# Reading an antibody interface: an Fv against a DUF5062 family protein

Target, a DUF5062 family protein from Aliagarivorans: MKTYKHEAQMLKKALQVGELYAQQRGFAKFPAGTSEKDKVAAIYMLLAEDKQLTPLPKDKQTGPEMRHKLVLWLAKQLPEDHYLLET

Starting antibody Fv, HC then LC: VH: EVQLVESGGGLVQPGGSLRLSCEASEIILSKYMMNWVRQAPGKGLEWVSIINVAGQTDYADSVKGRFTISRDNSKNTMYLQMNSLRAEDTAVYYCAREDLVRGLDFWGQGTLVTVSS VL: QSVLTQPPSVSAAPGQKVTISCSGSSSKLDEYDISWYQQLPGTAPKLLIYDDRMRPSGIPDRFSGSKSGTSATLGITGLQTGDEADYYCGTWDLITNSWVFGGGTKLTVL

The target site is mostly helical. In the starting model, HC L100 in CDR3 lies against target V17, L20 and Y21, while HC M33 and N52 cover Q24. HC Q56 bonds to the backbone of G26, and HC V101 meets Q77 and L78. On the other side, LC D33 and D51 pair with K13, LC R53 and M54 cover Y83 and H82, and LC L94 meets Q23.

Nothing here is measured in a laboratory: the structures are computed, and each effect is called from a model's own judgement of the interface. Binder residues carry HC or LC and are counted straight along each chain, not by an antibody scheme; residues without a chain label belong to the target. The parent sequence is the best design so far, and every design is compared with it.

## HC CDR3 and the LC rim

Problem: The first design carries HC L100A/LC Y32R/LC M54G. L100 packs against V17, L20 and Y21, M54 covers H82, and Y32 in CDR1 has no steady partner. How does the interface respond?

Solution: This is a far poorer predicted binder, and the parent sequence stays. The model finds no dependable placement, so there are no new contacts to read. Lost hydrophobic bulk at HC 100 and LC 54 is a plausible cause, but the three edits are not separated.

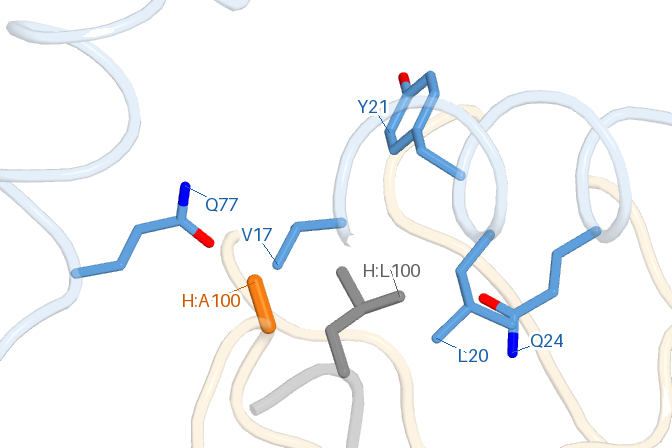
HC L100A near target V17, L20, Y21, Q24 and Q77, with the old side chain gray, the new one orange and target residues blue. Each close-up shows one of several predicted models, with close polar atoms joined by dashes; the description keeps to bonds found in a majority of the models.

Problem: LC D30G/LC T96M changes one residue in CDR1 and one in CDR3. Neither old side chain holds a steady target contact. Does the change register?

Solution: The predicted effect is neutral, and the parent sequence is kept. G30 and M96 also lack steady contacts, which probably explains why so little changes.

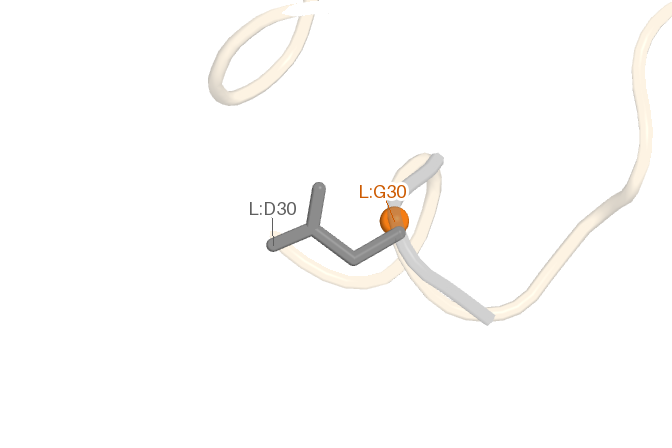
LC D30G, with the old binder laid onto the new pose and no target residue close enough to be drawn.

Problem: LC D51W/LC R53V alters CDR2. D51 forms a salt bridge with K13 and a hydrogen bond to H82; R53 packs against Y83. Can a large aromatic ring and a small hydrophobic side chain take over?

Solution: The modelled interaction gets much weaker, so the parent sequence stands. Again the binder has no trustworthy pose. W cannot replace the negative charge that D51 offers K13, a likely contributor, though R53V changes at the same time.

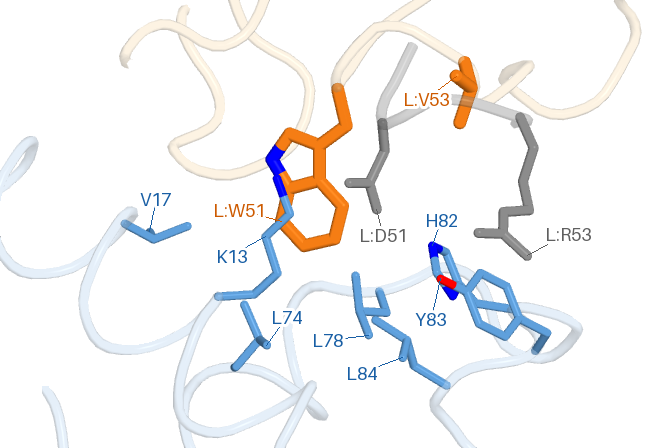
LC D51W and R53V near target K13, V17, L74, L78, H82, Y83 and L84.

## LC CDR1 and CDR3 along the helix

Problem: LC E31D/LC W92Y/LC N97V touches three residues with only light contacts: E31 with Q16, W92 with L20 and Q23, and N97 with Q23. What do a shorter acid, a smaller aromatic ring and a hydrophobic side chain do here?

Solution: This is a better predicted binder and becomes the parent sequence. D31 now forms a salt bridge with K12 and a backbone hydrogen bond to Q16. Y92 packs on L20 and hydrogen-bonds to Q23, while V97 still only grazes Q23. HC V53 also gains a backbone-to-backbone bond with Q24. The new pairing of opposite charges at K12 may help, but the credit belongs to the set.

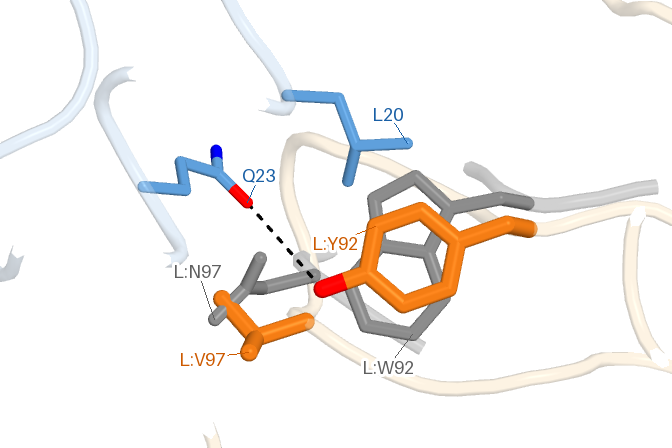
LC W92Y and N97V near target L20 and Q23.

## HC CDR2 and LC position 95

Problem: HC A54G/LC Y50N/LC I95M starts from that new parent. A54 shares a backbone-to-backbone bond with Q24 and packs on R25. Y50, in the framework, brushes P79 and H82, and I95 makes a backbone hydrogen bond to K29. What follows?

Solution: The design is a poorer predicted binder, and the parent sequence is unchanged. G54 keeps the Q24 bond but loses R25; M95 keeps the K29 bond and adds contact with A32. N50 has no steady partner, and HC V101 loses Q77. Replacing the aromatic ring at LC 50 with a smaller side chain may contribute, though the edits are not isolated.

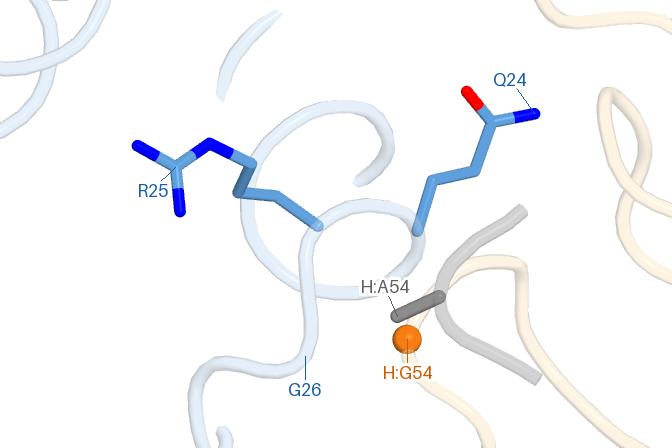
HC A54G near target Q24, R25 and G26.

Problem: HC A54S/HC L100V/LC I95R returns to A54, with its Q24 and R25 contacts, and I95, with its backbone bond to K29. L100 packs on V17, L20 and Y21. How does this combination fare?

Solution: The predicted effect is negative, and the parent sequence remains. S54 adds a side-chain bond to the backbone of Q24, and R95 keeps the K29 bond. V100 reaches V17 and L20 but not Y21, as might be expected of a smaller side chain. HC V53 also loses its backbone bond with Q24, and HC V101 loses Q77. No single edit can be blamed.

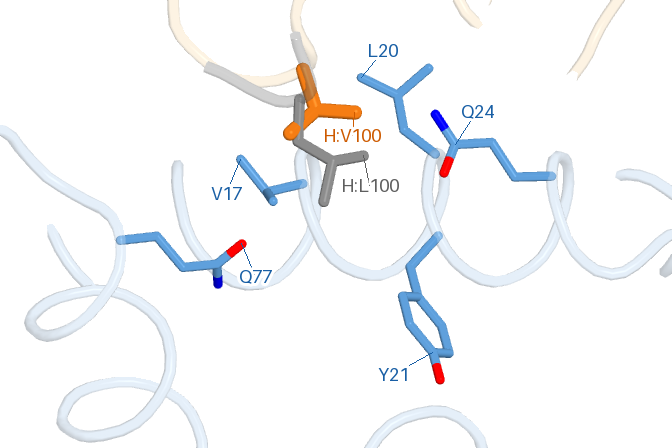
HC L100V near target V17, L20, Y21, Q24 and Q77.

Problem: HC R102L/LC I95D changes a CDR3 residue that only brushes P79 and one whose backbone bonds to K29. Do a neutral side chain at the first and an acid at the second matter?

Solution: The modelled interaction gets stronger, and both edits enter the parent sequence. L102 still just brushes P79, and D95 keeps the same backbone bond. LC Y50 gains packing on H82, while LC D31 loses its bond to Q16 and LC M54 its contact with D81. A negative charge near positive K29 may be favorable, although no salt bridge is modelled and R102L cannot be ruled out as the source.

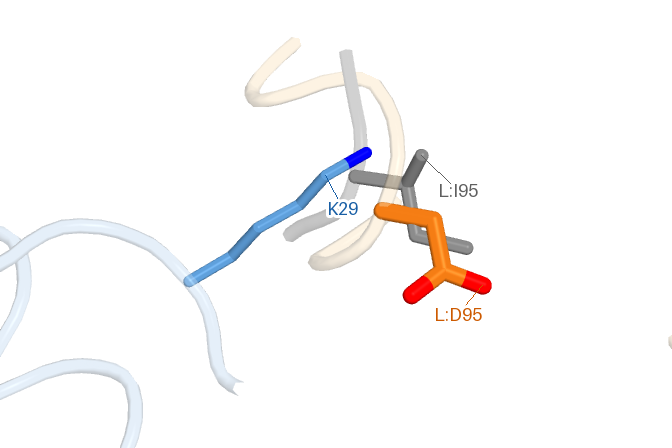
LC I95D near target K29.

## HC positions 53 and 100, and LC position 33

Problem: HC L100Y/LC D33S combines an aromatic edit with the loss of an acid. In the current parent, L100 packs on L20, Y21 and Q24, and D33 forms a salt bridge with K13. What is the result?

Solution: This is a far poorer predicted binder, so the parent sequence holds. Yet Y100 keeps all three partners and adds a hydrogen bond to Q24, while S33 bonds to K13 and Q16. The contacts do not explain the large drop, and the two edits cannot be told apart.

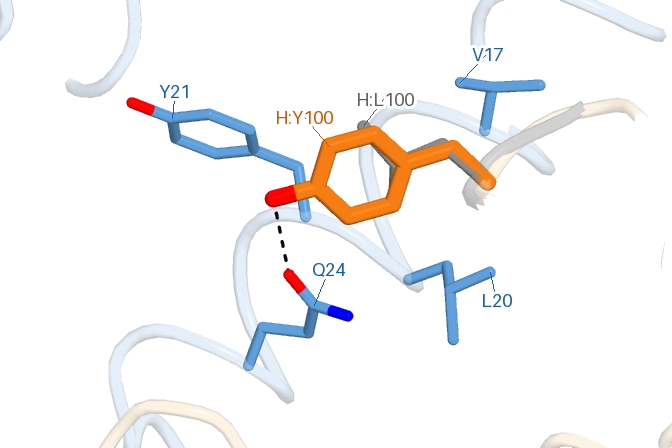
HC L100Y near target V17, L20, Y21 and Q24.

Problem: HC V53T/HC L100M edits CDR2 and CDR3 together. V53 packs on Q24 and shares a backbone-to-backbone bond with it; L100 meets L20, Y21 and Q24. Are these substitutes equivalent?

Solution: There is no clear predicted difference, and the parent sequence is retained. T53 keeps both contacts and adds a side-chain bond to the backbone of Q24. M100 packs on V17, L20 and Y21, and LC D31 regains its backbone bond to Q16. M resembles L in size and polarity, which probably accounts for its tolerance here.

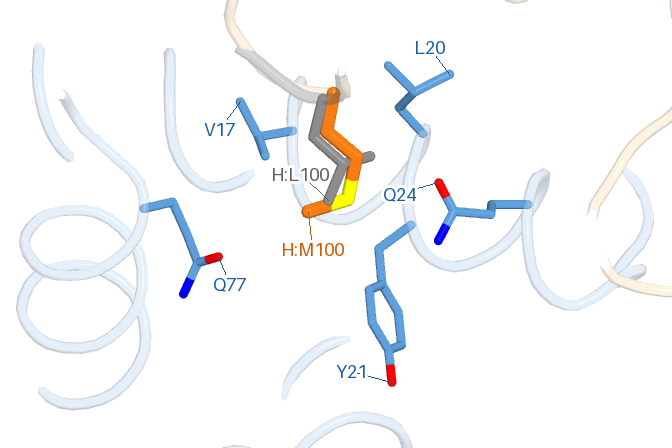
HC L100M near target V17, L20, Y21, Q24 and Q77.

Problem: HC V53Y/LC D33S/LC L94Y brings in two aromatic rings. V53 has its packing and backbone bond at Q24, D33 its salt bridge with K13, and L94 packs on E19 and L20 with a backbone bond to Q23. How does the site take them?

Solution: The predicted effect is strongly negative, and the parent sequence stays. Y53 still packs on Q24 but loses the backbone bond, and HC N52 loses its contact there. S33 bonds to K13. Y94 now packs on Q16 and L20, without E19 or the Q23 bond. The bulk of the new rings may disturb these contacts, but three edits share the result.

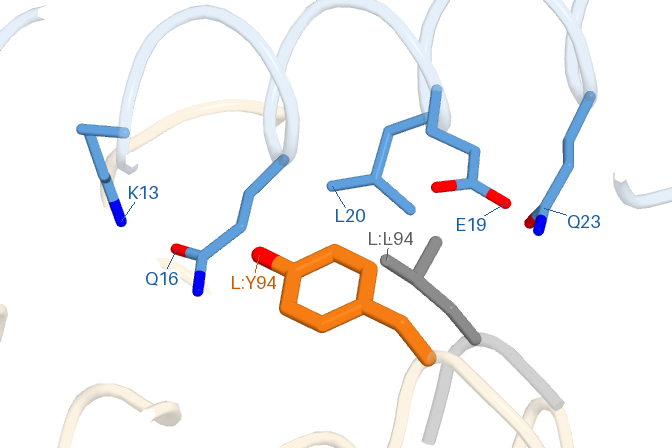
LC L94Y near target K13, Q16, E19, L20 and Q23.

Problem: LC D30K/LC D33Q/LC D95L removes three acids. D30 makes a backbone bond to K12, D33 a salt bridge with K13, and D95 a backbone bond to K29. What does the loss of negative charge do?

Solution: The design is a poorer predicted binder, and nothing carries forward. K30 barely meets K12, Q33 bonds to Q16 instead of K13, and L95 keeps the K29 backbone bond. LC D31 gains one to Q16. Placing K30 beside K12 sets like charges together, a plausible penalty, though not an isolated one.

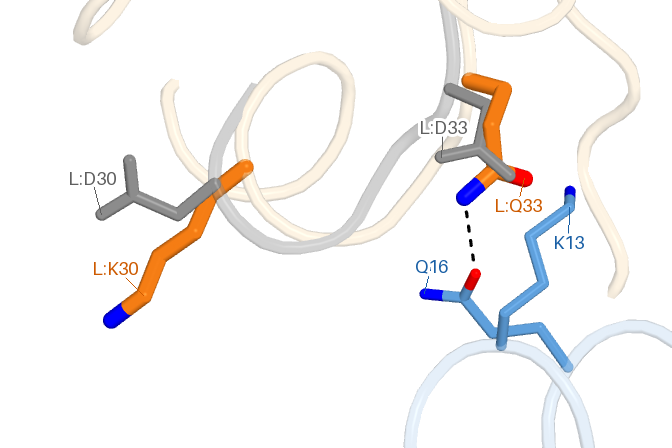
LC D33Q and D30K near target K13 and Q16.

## HC position 33 and its neighbors

Problem: HC M33I/LC D31E/LC Y50F makes three modest changes. M33 packs on L20 and Q24, D31 pairs with K12, and Y50 packs on P79 and H82. Is similar chemistry enough?

Solution: The modelled interaction gets much weaker, and the parent sequence is kept. I33 holds the same partners. E31 loses K12 but makes a backbone bond to Q16, and F50 only skims P79 and H82. LC M54 gains D81, while HC V53 loses its backbone bond and HC V101 loses Q77. The missing charge pair at K12 may matter, but the edits are not separated.

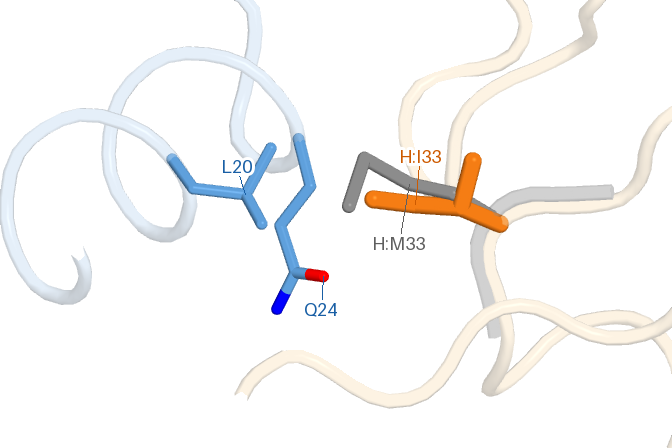
HC M33I near target L20 and Q24.

Problem: HC M33L/HC E98Q/LC D33P again starts with M33 on L20 and Q24. E98 in CDR3 brushes L20, and D33 forms the salt bridge with K13. What happens when the acids at 98 and 33 both go?

Solution: This is a better predicted binder, and all three edits join the parent sequence. L33 keeps both partners, Q98 still brushes L20, and P33 packs on Q16 in place of the salt bridge. LC V97 now packs on Q23, while LC D30 loses its backbone bond to K12. The contacts do not say which edit helps; they do show that this salt bridge is dispensable in this combination.

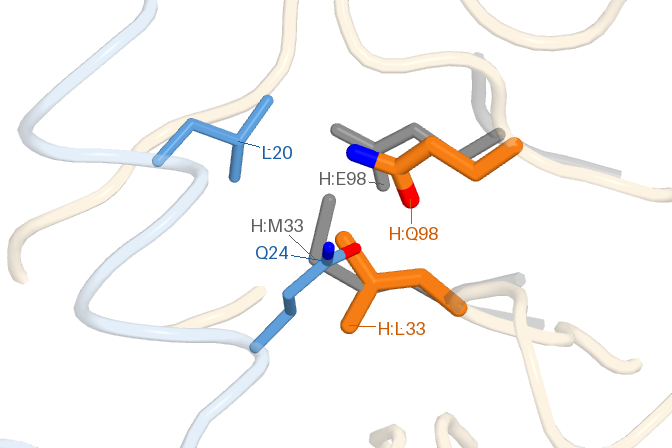
HC M33L and E98Q near target L20 and Q24.

Problem: HC L33W/HC V53T/LC V97P alters three residues around Q24 and Q23. L33 packs on L20 and Q24, V53 packs on and backbone-bonds to Q24, and V97 packs on Q23. Does a larger ring at HC 33 add to the interface?

Solution: The design is a poorer predicted binder, so the parent sequence remains. W33 does gain Q23 and a hydrogen bond to Q24. However, T53 merely grazes Q24, P97 has no steady partner, and HC A54, HC L100 and LC Y50 lose contacts with Q24, V17 and P79 respectively. The size of W33 may disturb its neighbors, an inference the joint edits leave open.

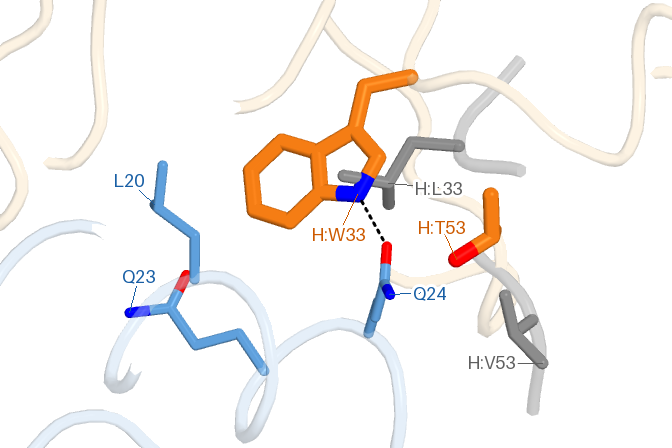
HC L33W and V53T near target L20, Q23 and Q24.

Problem: HC L33D/HC V53A/HC L100W changes three hydrophobic residues. L33 covers L20 and Q24, V53 packs on and backbone-bonds to Q24, and L100 packs on V17, L20 and Y21. How do an acid, a smaller side chain and a large ring perform?

Solution: The predicted effect is strongly negative, and the parent sequence is unchanged. D33 packs on and bonds to Q24 but leaves L20. A53 keeps only packing. W100 meets V17, Y21 and Q24, with a bond to Q24, and also leaves L20. HC V101, LC P33 and LC Y50 lose V17, Q16 and P79. A charged D33 suits hydrophobic L20 poorly, one likely factor among three edits.

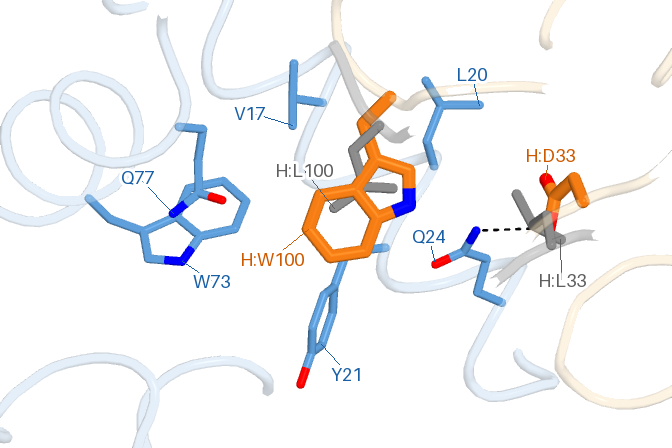
HC L100W and L33D near target V17, L20, Y21, Q24, W73 and Q77.

## HC CDR2 and the outer contacts

Problem: HC V53T/HC D58E/LC L29I pairs the V53 contact at Q24 with two positions that have no steady target partner. Do these close substitutions shift the prediction?

Solution: The prediction is essentially level, and the parent sequence stays. T53 retains its packing and backbone bond and adds a side-chain bond to the backbone of Q24, while HC A54 loses its own backbone bond there. E58 and I29 remain without steady contacts. The close match in charge or size at those two positions fits the small effect.

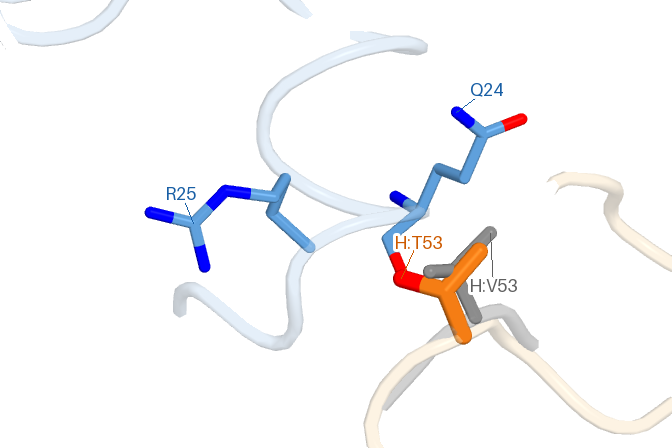
HC V53T near target Q24 and R25.

Problem: HC L102T/LC R55L/LC L94V works at the edges. L102 packs on P79, R55 brushes D81, and L94 packs on E19, L20 and Q23 with a backbone bond to Q23. Can slimmer or neutral side chains serve?

Solution: The modelled interaction gets weaker, and no edit is carried forward. T102 only skims P79, and L55 still brushes D81. V94 keeps E19, Q23 and the backbone bond but loses L20, consistent with its smaller size. LC D95 also comes near E19, which has the same charge. The drop cannot be assigned to one edit.

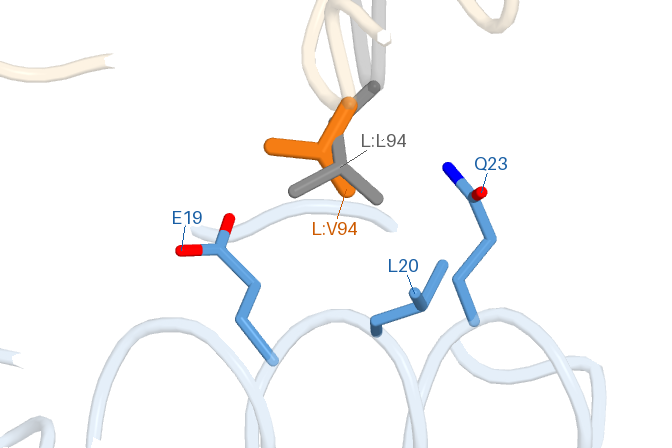
LC L94V near target E19, L20 and Q23.

Problem: HC L33R/HC Q56K/LC V97A places two positive charges in HC. L33 packs on L20 and Q24, Q56 packs on G26 and its side chain bonds to the G26 backbone, and V97 packs on Q23. What do the replacements do?

Solution: This is a poorer predicted binder, and the parent sequence holds. R33 keeps its packing and adds bonds to Q24 and the backbone of L20, and HC A54 regains R25. But K56 and A97 have no steady partner, HC V53 loses its backbone bond to Q24, and LC Y92 and L94 lose their bonds to Q23. These losses probably outweigh the gains at R33.

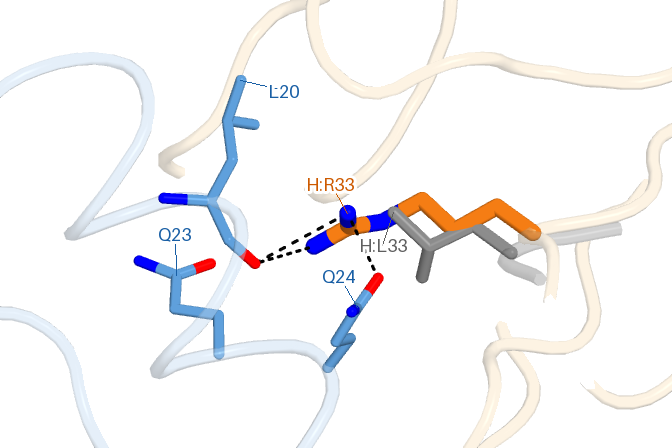
HC L33R near target L20, Q23 and Q24.

## The whole interface

The best design is the parent sequence set by HC M33L/HC E98Q/LC D33P, which also carries LC E31D/LC W92Y/LC N97V and HC R102L/LC I95D. It is a far better predicted binder than the starting Fv.

Final antibody Fv, HC then LC: VH: EVQLVESGGGLVQPGGSLRLSCEASEIILSKYLMNWVRQAPGKGLEWVSIINVAGQTDYADSVKGRFTISRDNSKNTMYLQMNSLRAEDTAVYYCARQDLVLGLDFWGQGTLVTVSS VL: QSVLTQPPSVSAAPGQKVTISCSGSSSKLDDYPISWYQQLPGTAPKLLIYDDRMRPSGIPDRFSGSKSGTSATLGITGLQTGDEADYYCGTYDLDTVSWVFGGGTKLTVL

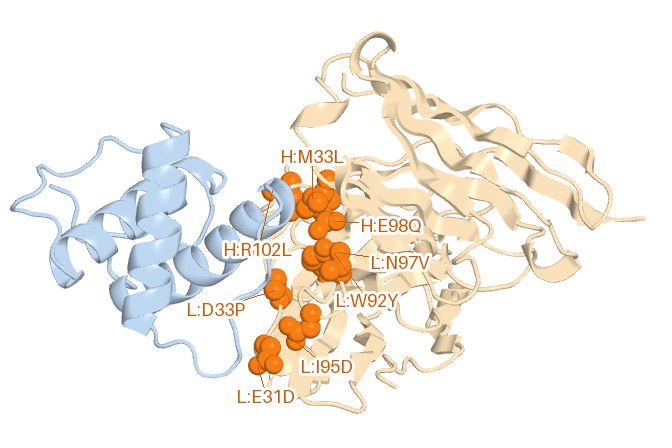
The whole final complex, target pale blue and binder pale orange, with side chains that differ from the start as orange spheres.

## What this target wants from a binder

The predictions favor a hydrophobic center. At HC 100, L works against V17, L20 and Y21, and M is tolerated; designs with A, V, Y or W all fare worse, always alongside other edits. At HC 33, L sits in the best design. W, D and R each gain a hydrogen bond to Q24, yet the designs carrying them score no gain in predicted binding, so extra polar contacts are no substitute for a good overall fit.

Around Q24, HC 53 accepts V, and T in two of its three designs; those with Y or A do much worse. A54 and Q56 are best left alone on present evidence, though their replacements are tested only in combinations.

On LC, keep D51 for K13 and H82, and R53 for Y83. D31 is favored near K12 and D95 near K29, while M, R and L at 95 appear only in poorer designs. Acid is not needed everywhere: at LC 33, P belongs to the best design, whereas designs with S or Q fall behind. L94, Y92 and V97 together cover the L20 and Q23 side, and Y50 supports P79 and H82.

What to avoid, then, is trimming or overfilling the center, putting charge against L20, adding positive charge near the lysines, and judging an edit by its hydrogen bonds alone. Since most edits arrive in groups, these remain predictions about combinations, and single edits would be the clearest next test.